Side-chain changes in a nanobody against an HMA domain

A glutamate projects from a helix in the middle of this site, surrounded by both charged and hydrophobic side chains. It belongs to the target, an HMA domain-containing protein from the Terrabacteria group. Everything said here about structures and binding comes from computation, and none of it has been measured.

Target sequence: MKKKYDCEIDCANCAAEVQDAISKINGVQSAKVNFMMQKFTLEAEDERFDEILKEAIRIGKTIEPDFKVMGV

Starting nanobody (VHH): QVQLQESGGGLVQAGGSLRLSCAKSGRSFRNYIVGWFRQAPGKEREFVAAISGSGDSTNYADSVKGRFTILRDKGMNTAYLQMNSLEPEDTAVYYCAAGVYLETTGILYLFWGQGTQVTVSS

A model of the two together, with the target as the first chain:
């Protein structure tokens, strides 16, 4: 499953680091945090998608408190 | 990509001291737990020490308590492992890691260094 969300992220280096961290989560097939577009794209296994999404958001907020994902 | 790089390893006699450093690319260690791990030949990787993101909390393996000290600089750009009273059993490749605390799983270490060799001769 692959879904795209609006997000808030304050800088390009912040986006790159959050993206790298989320990509290391078990079950993540791909992750993109696009600073210019303010978009978060997550690809993960269908059965675990919602669980992985919650973990990704939690990890991203821990690393970057200003990171926020909309529509969840 | 986030990269961690250890330095300061080498050969030292028993009873000696070494100080390992860990440098992180990108942003600082500010919001990360930093851990040190080691792996001796033929053994599994084992926990050595960790320091919280704030620097207020440290934890050590029983085998190194009183001998090793984990530190971070004020800028949080570098982490250190001060190793005193080294013993031959401390011989291993030492790895630094950066992670986050998750209430469901504990500490998840996301980024790992390539390791630095420490050899303690008798």
């Amino acid at each position: 499953m692959k879904k795209k969300y609006d997000c808030e992220i304050d800088c390009a280096n912040c986006a790159a680091e959050v993206q790298d961290a989320i990509s290391k989560i078990n079950g993540v097939q791909s992750a993109k945090v696009n600073f210019m577009m303010q978009k978060f794209t997550l690809e993960a296994e269908d059965e675990r998608f919602d669980e992985i999404l919650k973990e990704a958001i939690r990890i991203g907020k821990t690393i970057e408190p200003d990171f926020k994902v909309m529509g969840v | 990509q986030v990269q961690l790089q250890e330095s300061g390893g080498g050969l030292v006699q028993a009873g000696g001291s070494l100080r390992l450093s860990c440098a992180k690319s990108g942003r600082s260690f500010r919001n990360y737990i930093v851990g040190w791990f080691r792996q001796a030949p033929g053994k599994e990787r084992e926990f050595v020490a960790a320091i919280s993101g704030s620097g207020d909390s440290t934890n050590y393996a029983d085998s190194v308590k009183g001998r090793f000290t984990i530190l971070r600089d004020k800028g949080m750009n570098t982490a250190y492992l001060q190793m005193n009273s080294l013993e031959p059993e401390d011989t291993a490749v030492y790895y630094c890691a950066a992670g986050v605390y998750l209430e469901t799983t504990g500490i998840l270490y996301l980024f790992w260094g390539q390791g630095t060799q420490v050899t303690v001769s008798s």

Residues are numbered sequentially along each chain, not by an antibody scheme. At the start, the target's glutamate, E17, meets binder framework residues V2 and K24 and CDR1 residues R27 and Y32. CDR1 also reaches target I63 and E64. From CDR3, V100 and L102 lie against the target helix bearing E55, R58, I59 and T62, while F111 rests on target D20, A21 and K24. All changes are to the binder, each made on the best design so far.

What does R27H + L110M do to the starting design? Computed binding goes down sharply. R27 lay against target C14 and E17, hydrogen-bonded to E17 through its own backbone and to the backbone of I63, and formed a salt bridge with E64. L110, in CDR3, only grazed the target. The variant cannot be placed reliably, so its contacts are unknown, and neither change can be singled out.

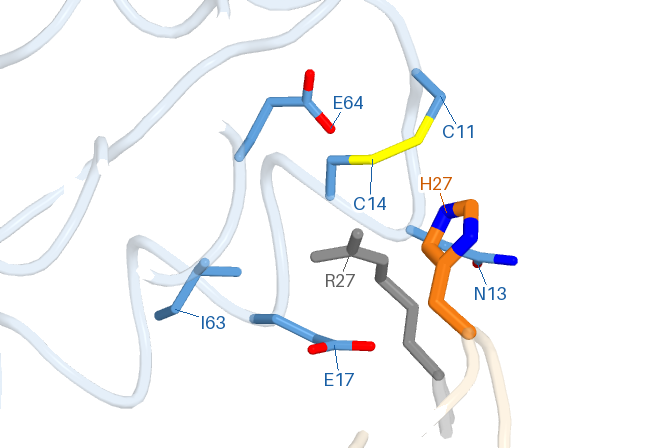
R27H is shown near target C14, E17, I63 and E64, with the old side chain gray, the new one orange and target residues blue. In every panel, a dashed line is a polar contact in that particular model; some don't hold up in repeat predictions, and the text doesn't count them.

What about L110I alone? Predicted affinity is higher. Leucine only brushed target A21, K24, I59 and I63, whereas isoleucine settles against A21 and K24. Branching closer to the backbone probably puts its hydrophobic bulk within reach of the alanine methyl group and the lysine's hydrocarbon stem. L110I is carried forward.

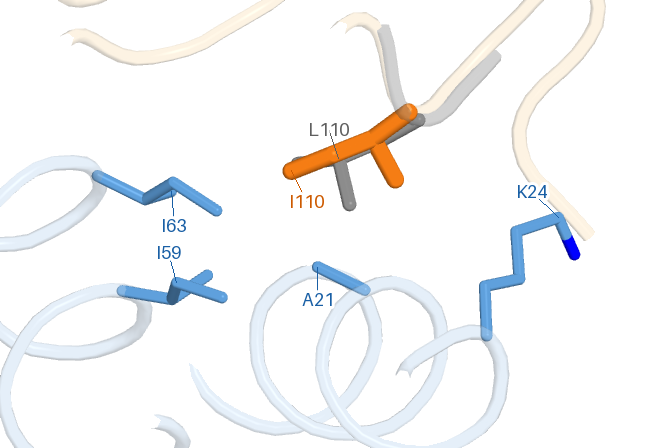
L110I is shown with target A21, K24, I59 and I63.

How does R27H + I110L fare? The modelled interaction gets much weaker. Histidine still touches target C14 and E17, but lacks arginine's hydrogen bonds and salt bridge. Binder N31 slips from target I63 to T62, and binder V2 loses its backbone hydrogen bond to target D20. The restored leucine keeps contact with target A21 and K24, even adding a backbone hydrogen bond to the latter, so suspicion falls on position 27, though this pair cannot prove it.

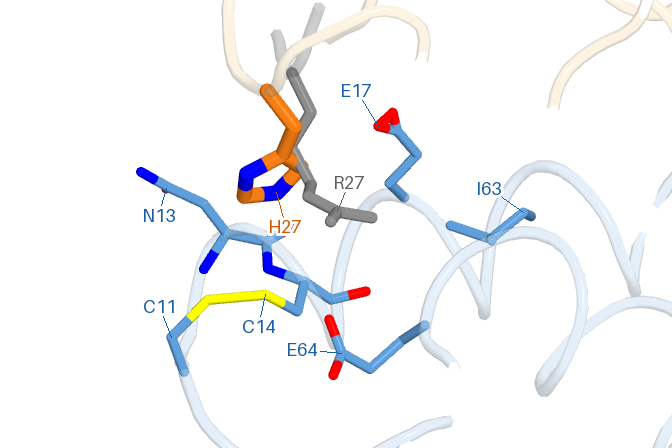
R27H is shown beside target C14, E17, I63 and E64.

And R27H with I110 left in place? Predicted affinity is far lower, so this change is enough by itself. H27 retains contact with target C14 and the backbone hydrogen bond to E17, but the links to I63 and E64 disappear. Histidine is shorter than arginine and mostly uncharged, which plausibly leaves it unable to span the site or pair with E64.

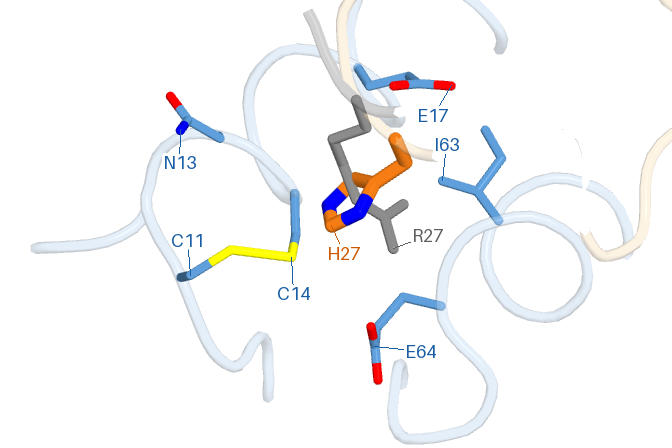
R27H appears among target N13, C14, E17, I63 and E64.

What follows from Y32L, further along CDR1? Computed binding goes down steeply. Tyrosine hydrogen-bonded to target E17 and rested against I63. Leucine is hydrophobic too, but has neither the hydroxyl nor the ring's reach. That is a likely cause, although the variant's position is too uncertain to read contacts from.

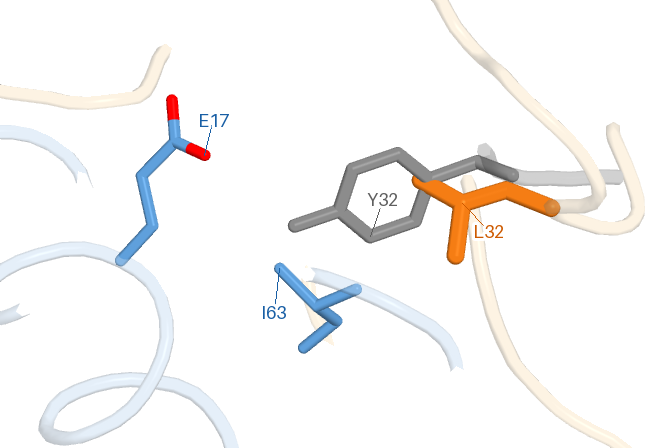
Y32L is shown with target E17 and I63.

Where does R27E + L108K lead? The modelled interaction gets much weaker, and no dependable arrangement of the complex emerges. Glutamate at position 27 would bring a negative charge close to target E17 and E64, replacing a salt bridge with probable repulsion. L108, in CDR3, only skimmed target E55 and I59, and the effect of lysine there cannot be separated out.

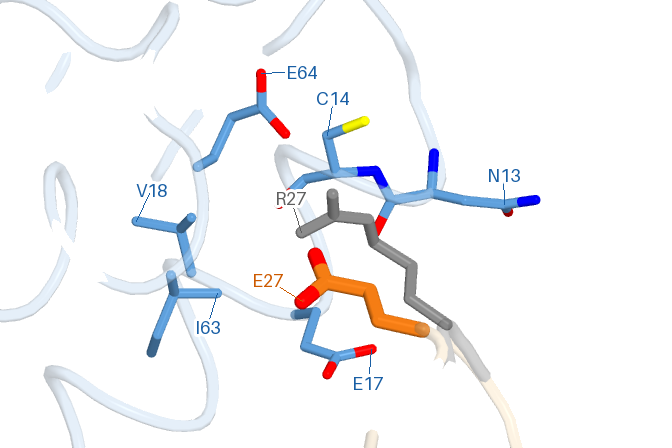
R27E is laid onto the earlier design's pose, near target C14, E17, I63 and E64.

How does R27V compare with the best design so far? Predicted affinity is lower, though the drop is smaller than with histidine. Valine keeps the contacts with target C14 and E17, including the backbone hydrogen bond, but loses those with I63 and E64. Binder N31 also trades its hold on target I63 for a hydrogen bond to the T62 backbone. Lost reach and charge again fit the result, but the contacts do not clearly explain why valine costs less.

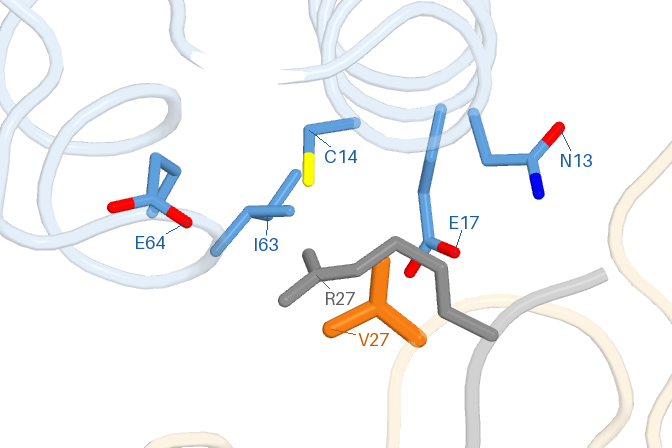
R27V is shown with target C14, E17, I63 and E64.

What happens with G26M + L108I? Computed binding goes up. In CDR1, glycine had no side chain to offer and scarcely met target E17, while methionine lies against N13 and A16. In CDR3, I108 remains at the fringe, just brushing target E55. The extra helix surface covered by the flexible, hydrophobic methionine is the likelier explanation, but neither change is tested alone. Both are carried forward with L110I.

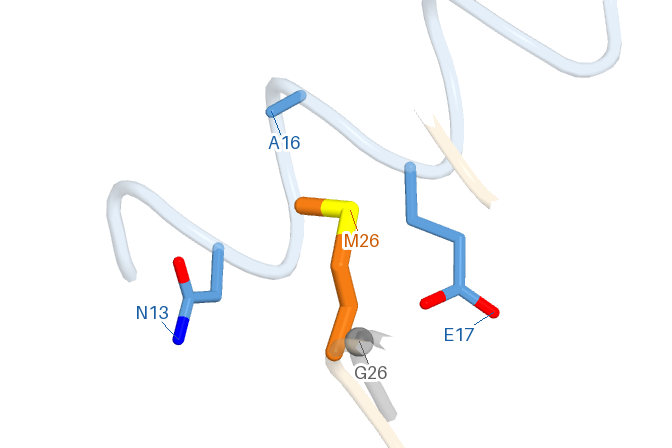
G26M is shown with target N13, A16 and E17.

On this new background, what does Y32L + I110L do? Predicted affinity is much lower. L32 loses tyrosine's hydrogen bond and packing with target E17 and hardly reaches I63. The salt bridge from binder K24 to E17 also goes, although binder S28 picks up a hydrogen bond to that glutamate. L110 still meets target A21 and K24, adding a backbone hydrogen bond, so the disruption around E17 looks like the larger problem.

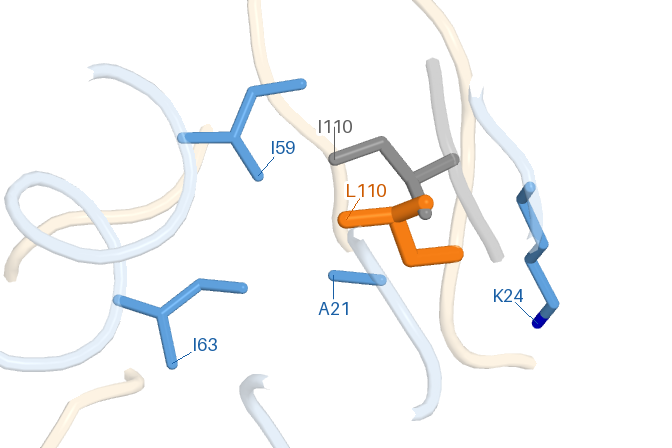
I110L is shown with target A21, K24, I59 and I63.

What comes of combining R27H + Y32L? The modelled interaction gets far weaker, with no trustworthy placement of the binder. Both original residues connected target E17 to the region around I63, so replacing them together probably removes much of what positions CDR1.

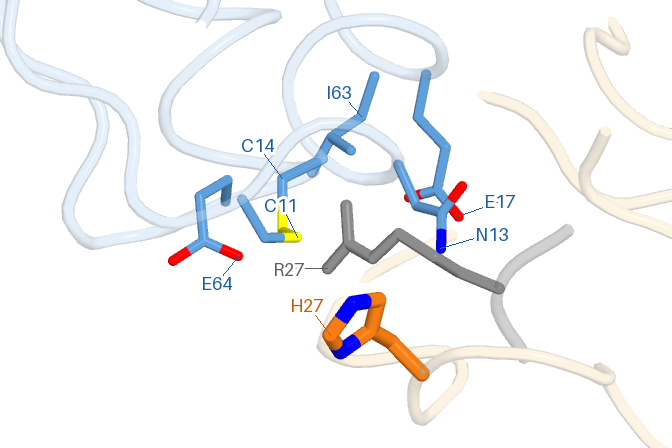
R27H is drawn with target C11, C14, E17, I63 and E64.

How does N31L + L102Y turn out? Computed binding goes down a long way, and the binder shifts on the target. In CDR1, leucine cannot make asparagine's side-chain hydrogen bond to the target I63 backbone and touches T62 instead. In CDR3, L102 lay on target E55, R58 and I59, whereas tyrosine contacts A21, K24, I25 and I59 and hydrogen-bonds to the A21 backbone. Binder V2 and R27 lose their backbone hydrogen bonds to target D20 and E17. Either change could contribute.

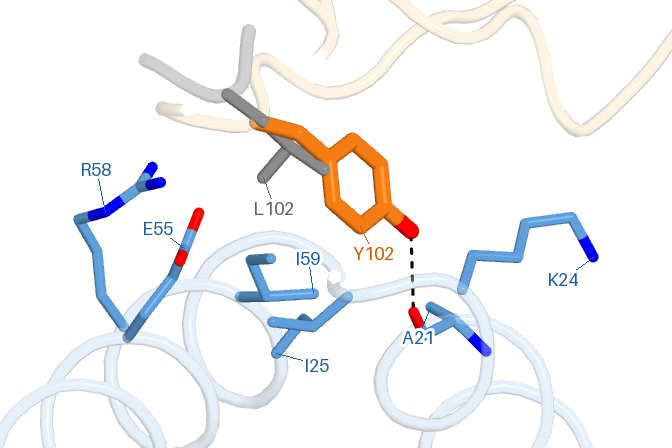
L102Y is shown near target A21, K24, I25 and I59, with the old binder laid onto the new pose.

What is the effect of R27N + N31S? Predicted affinity is far lower. N27 hydrogen-bonds to target E17 but makes none of arginine's contacts with C14, I63 or E64. S31 only grazes target T62 and I63, and binder M26 comes away from target A16. Both replacements are polar, but they seem too short to do the same work.

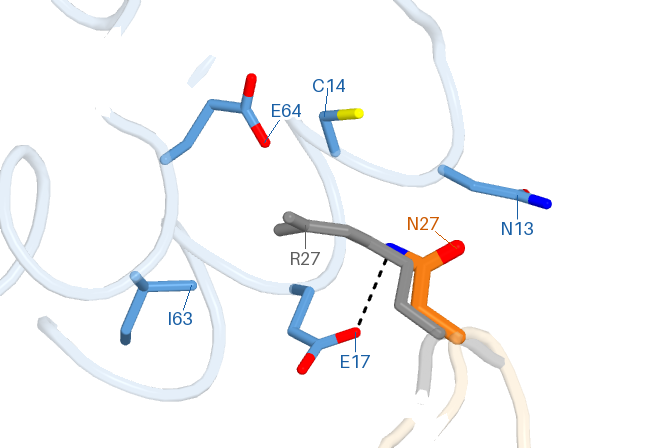
R27N is shown with target C14, E17, I63 and E64.

What about Y101K + L102Y, both in CDR3? The modelled interaction gets weaker. Y101 had no consistent target contact, while K101 hydrogen-bonds to target R58 through its backbone, which needs no lysine side chain. Y102 again reaches target A21, K24 and I25, and the binder moves. Binder R30 gains a salt bridge with target E64, apparently too little to offset the contacts lost by V2, M26 and R27.

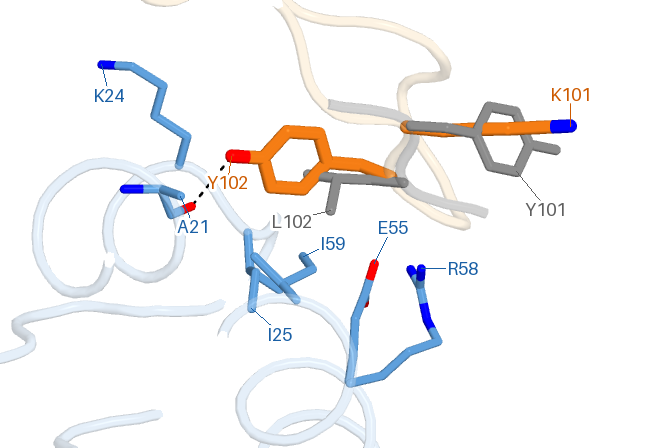
Y101K + L102Y is shown near target A21, K24, E55, R58 and I59, with the old binder laid onto the new pose.

Which way does R27H + L102Y go? Computed binding goes down. H27 is left barely in reach of target C14 and E17, while Y102 takes up its place by A21 in a shifted complex. The loss is milder than for R27H alone on the earlier background, so the effects do not simply add. New backbone hydrogen bonds from binder Y101 and E103 to target R58 and E55 may compensate in part.

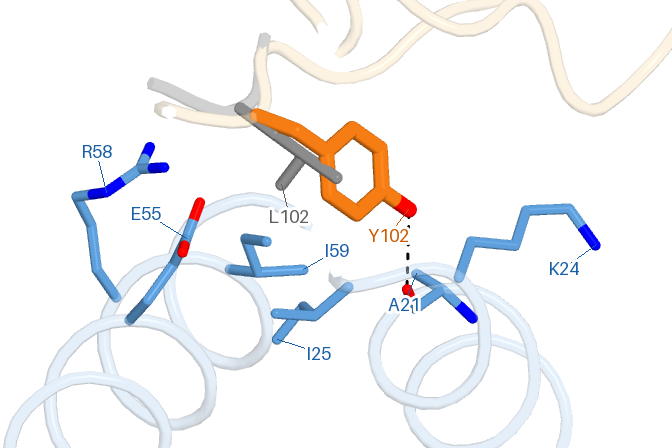
L102Y appears with target A21, K24, E55, R58 and I59, the old binder overlaid on the new pose.

What does R27H alone do now that M26 and I108 are present? Predicted affinity is again much lower. Histidine sits against target N13, C14 and E17, keeps the backbone hydrogen bond to E17 and adds a bond to the C14 backbone. Yet it misses I63 and E64, suggesting that extra contact with the nearer helix cannot replace the connection across the site.

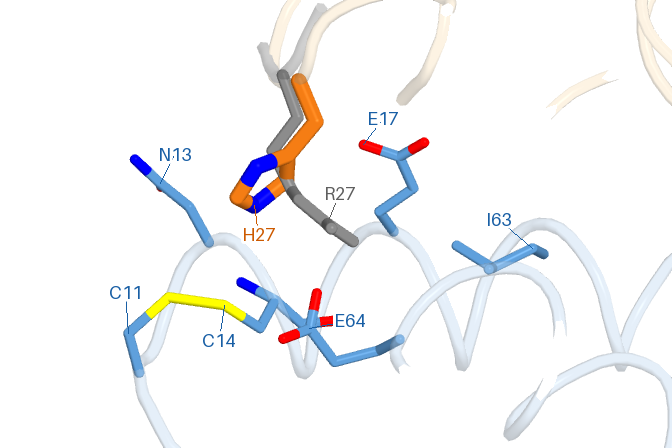
R27H is shown among target N13, C14, E17, I63 and E64.

How do the neighbouring changes N31L + Y32L fare? The modelled interaction gets much weaker, and the binder's position is left unresolved. Leucines cannot supply the side-chain hydrogen bonds that went to the target's I63 backbone and to E17. Hydrophobic bulk alone appears to be a poor match for these polar partners.

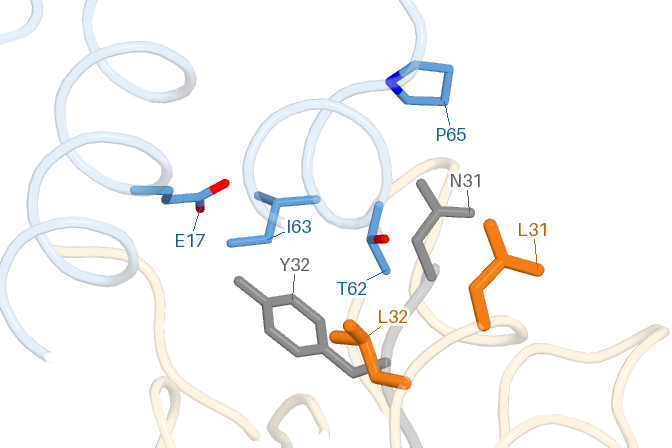
N31L + Y32L is shown with target E17, T62, I63 and P65.

What does L102Y do by itself? Computed binding goes down. Tyrosine gives up target E55 and R58, keeps I59, and gains A21, K24 and I25, with a hydrogen bond to the A21 backbone. As the binder shifts, R27 gains a salt bridge with target E17, but V2 and R27 lose their backbone hydrogen bonds and M26 leaves target A16. Every design containing Y102 moves, which suggests that the larger ring wins its contacts at the expense of the overall fit.

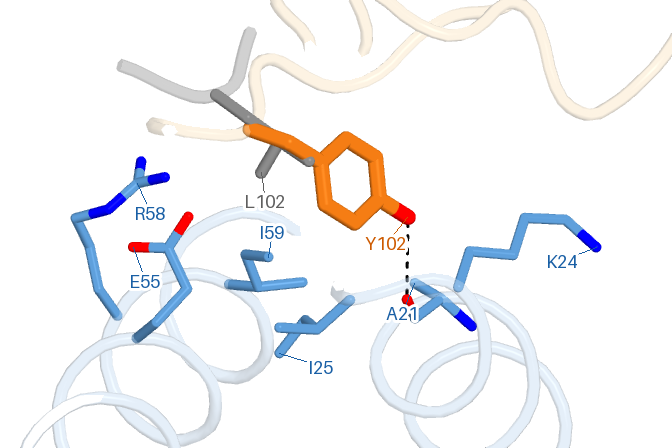
L102Y is drawn with target A21, K24, I25, E55, R58 and I59, the old binder laid onto the new pose.

What results from R27H + N31L? Predicted affinity is far lower, and the complex is too uncertain for new contacts to be assigned. R27 and N31 both hydrogen-bonded to the target I63 backbone, so the pair of changes probably loosens CDR1 from that end of the helix.

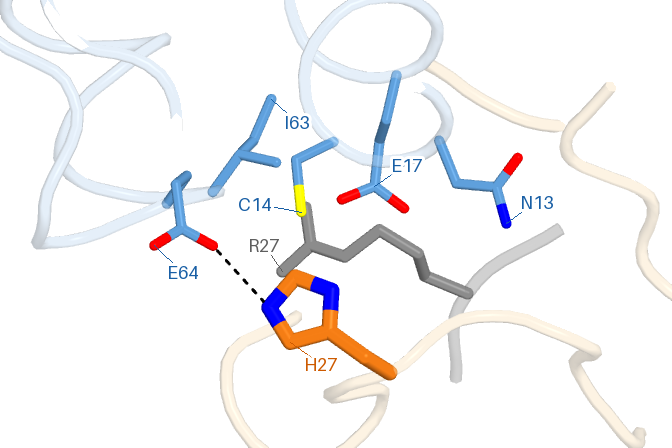
R27H is shown next to target N13, C14, E17, I63 and E64.

The best design overall carries G26M + L108I + L110I. Its predicted affinity is much higher than that of the starting nanobody, and its interface is modelled with confidence.

Final sequence: QVQLQESGGGLVQAGGSLRLSCAKSMRSFRNYIVGWFRQAPGKEREFVAAISGSGDSTNYADSVKGRFTILRDKGMNTAYLQMNSLEPEDTAVYYCAAGVYLETTGIIYIFWGQGTQVTVSS

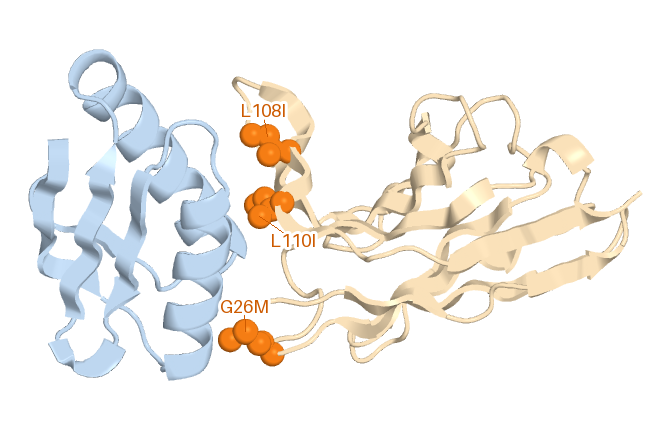
The whole final complex is shown with the target pale blue, the binder pale orange and the side chains from G26M + L108I + L110I as orange spheres.

The predictions favor a binder whose CDR1 ties target E17 to I63 and E64. That calls for a long, positive arginine at position 27 and a tyrosine at 32 that both packs and hydrogen-bonds. Asparagine at 31 suits the target's I63 backbone, though it is only ever replaced alongside another change. Binder V2 and K24 complete the surroundings of E17, and V100 and F111 add hydrophobic contact, but alternatives to these are untested.

Around that polar centre, the predictions favor hydrophobic side chains that fit without moving the binder: leucine at 102 against target E55, R58 and I59, isoleucine at 110 against target A21 and K24, and methionine at 26 against target N13 and A16, the last supported only together with I108. They argue against shorter, neutral or acidic residues at 27, leucine in place of CDR1's hydrogen-bonding side chains, and tyrosine at 102, whose new contacts come with losses elsewhere.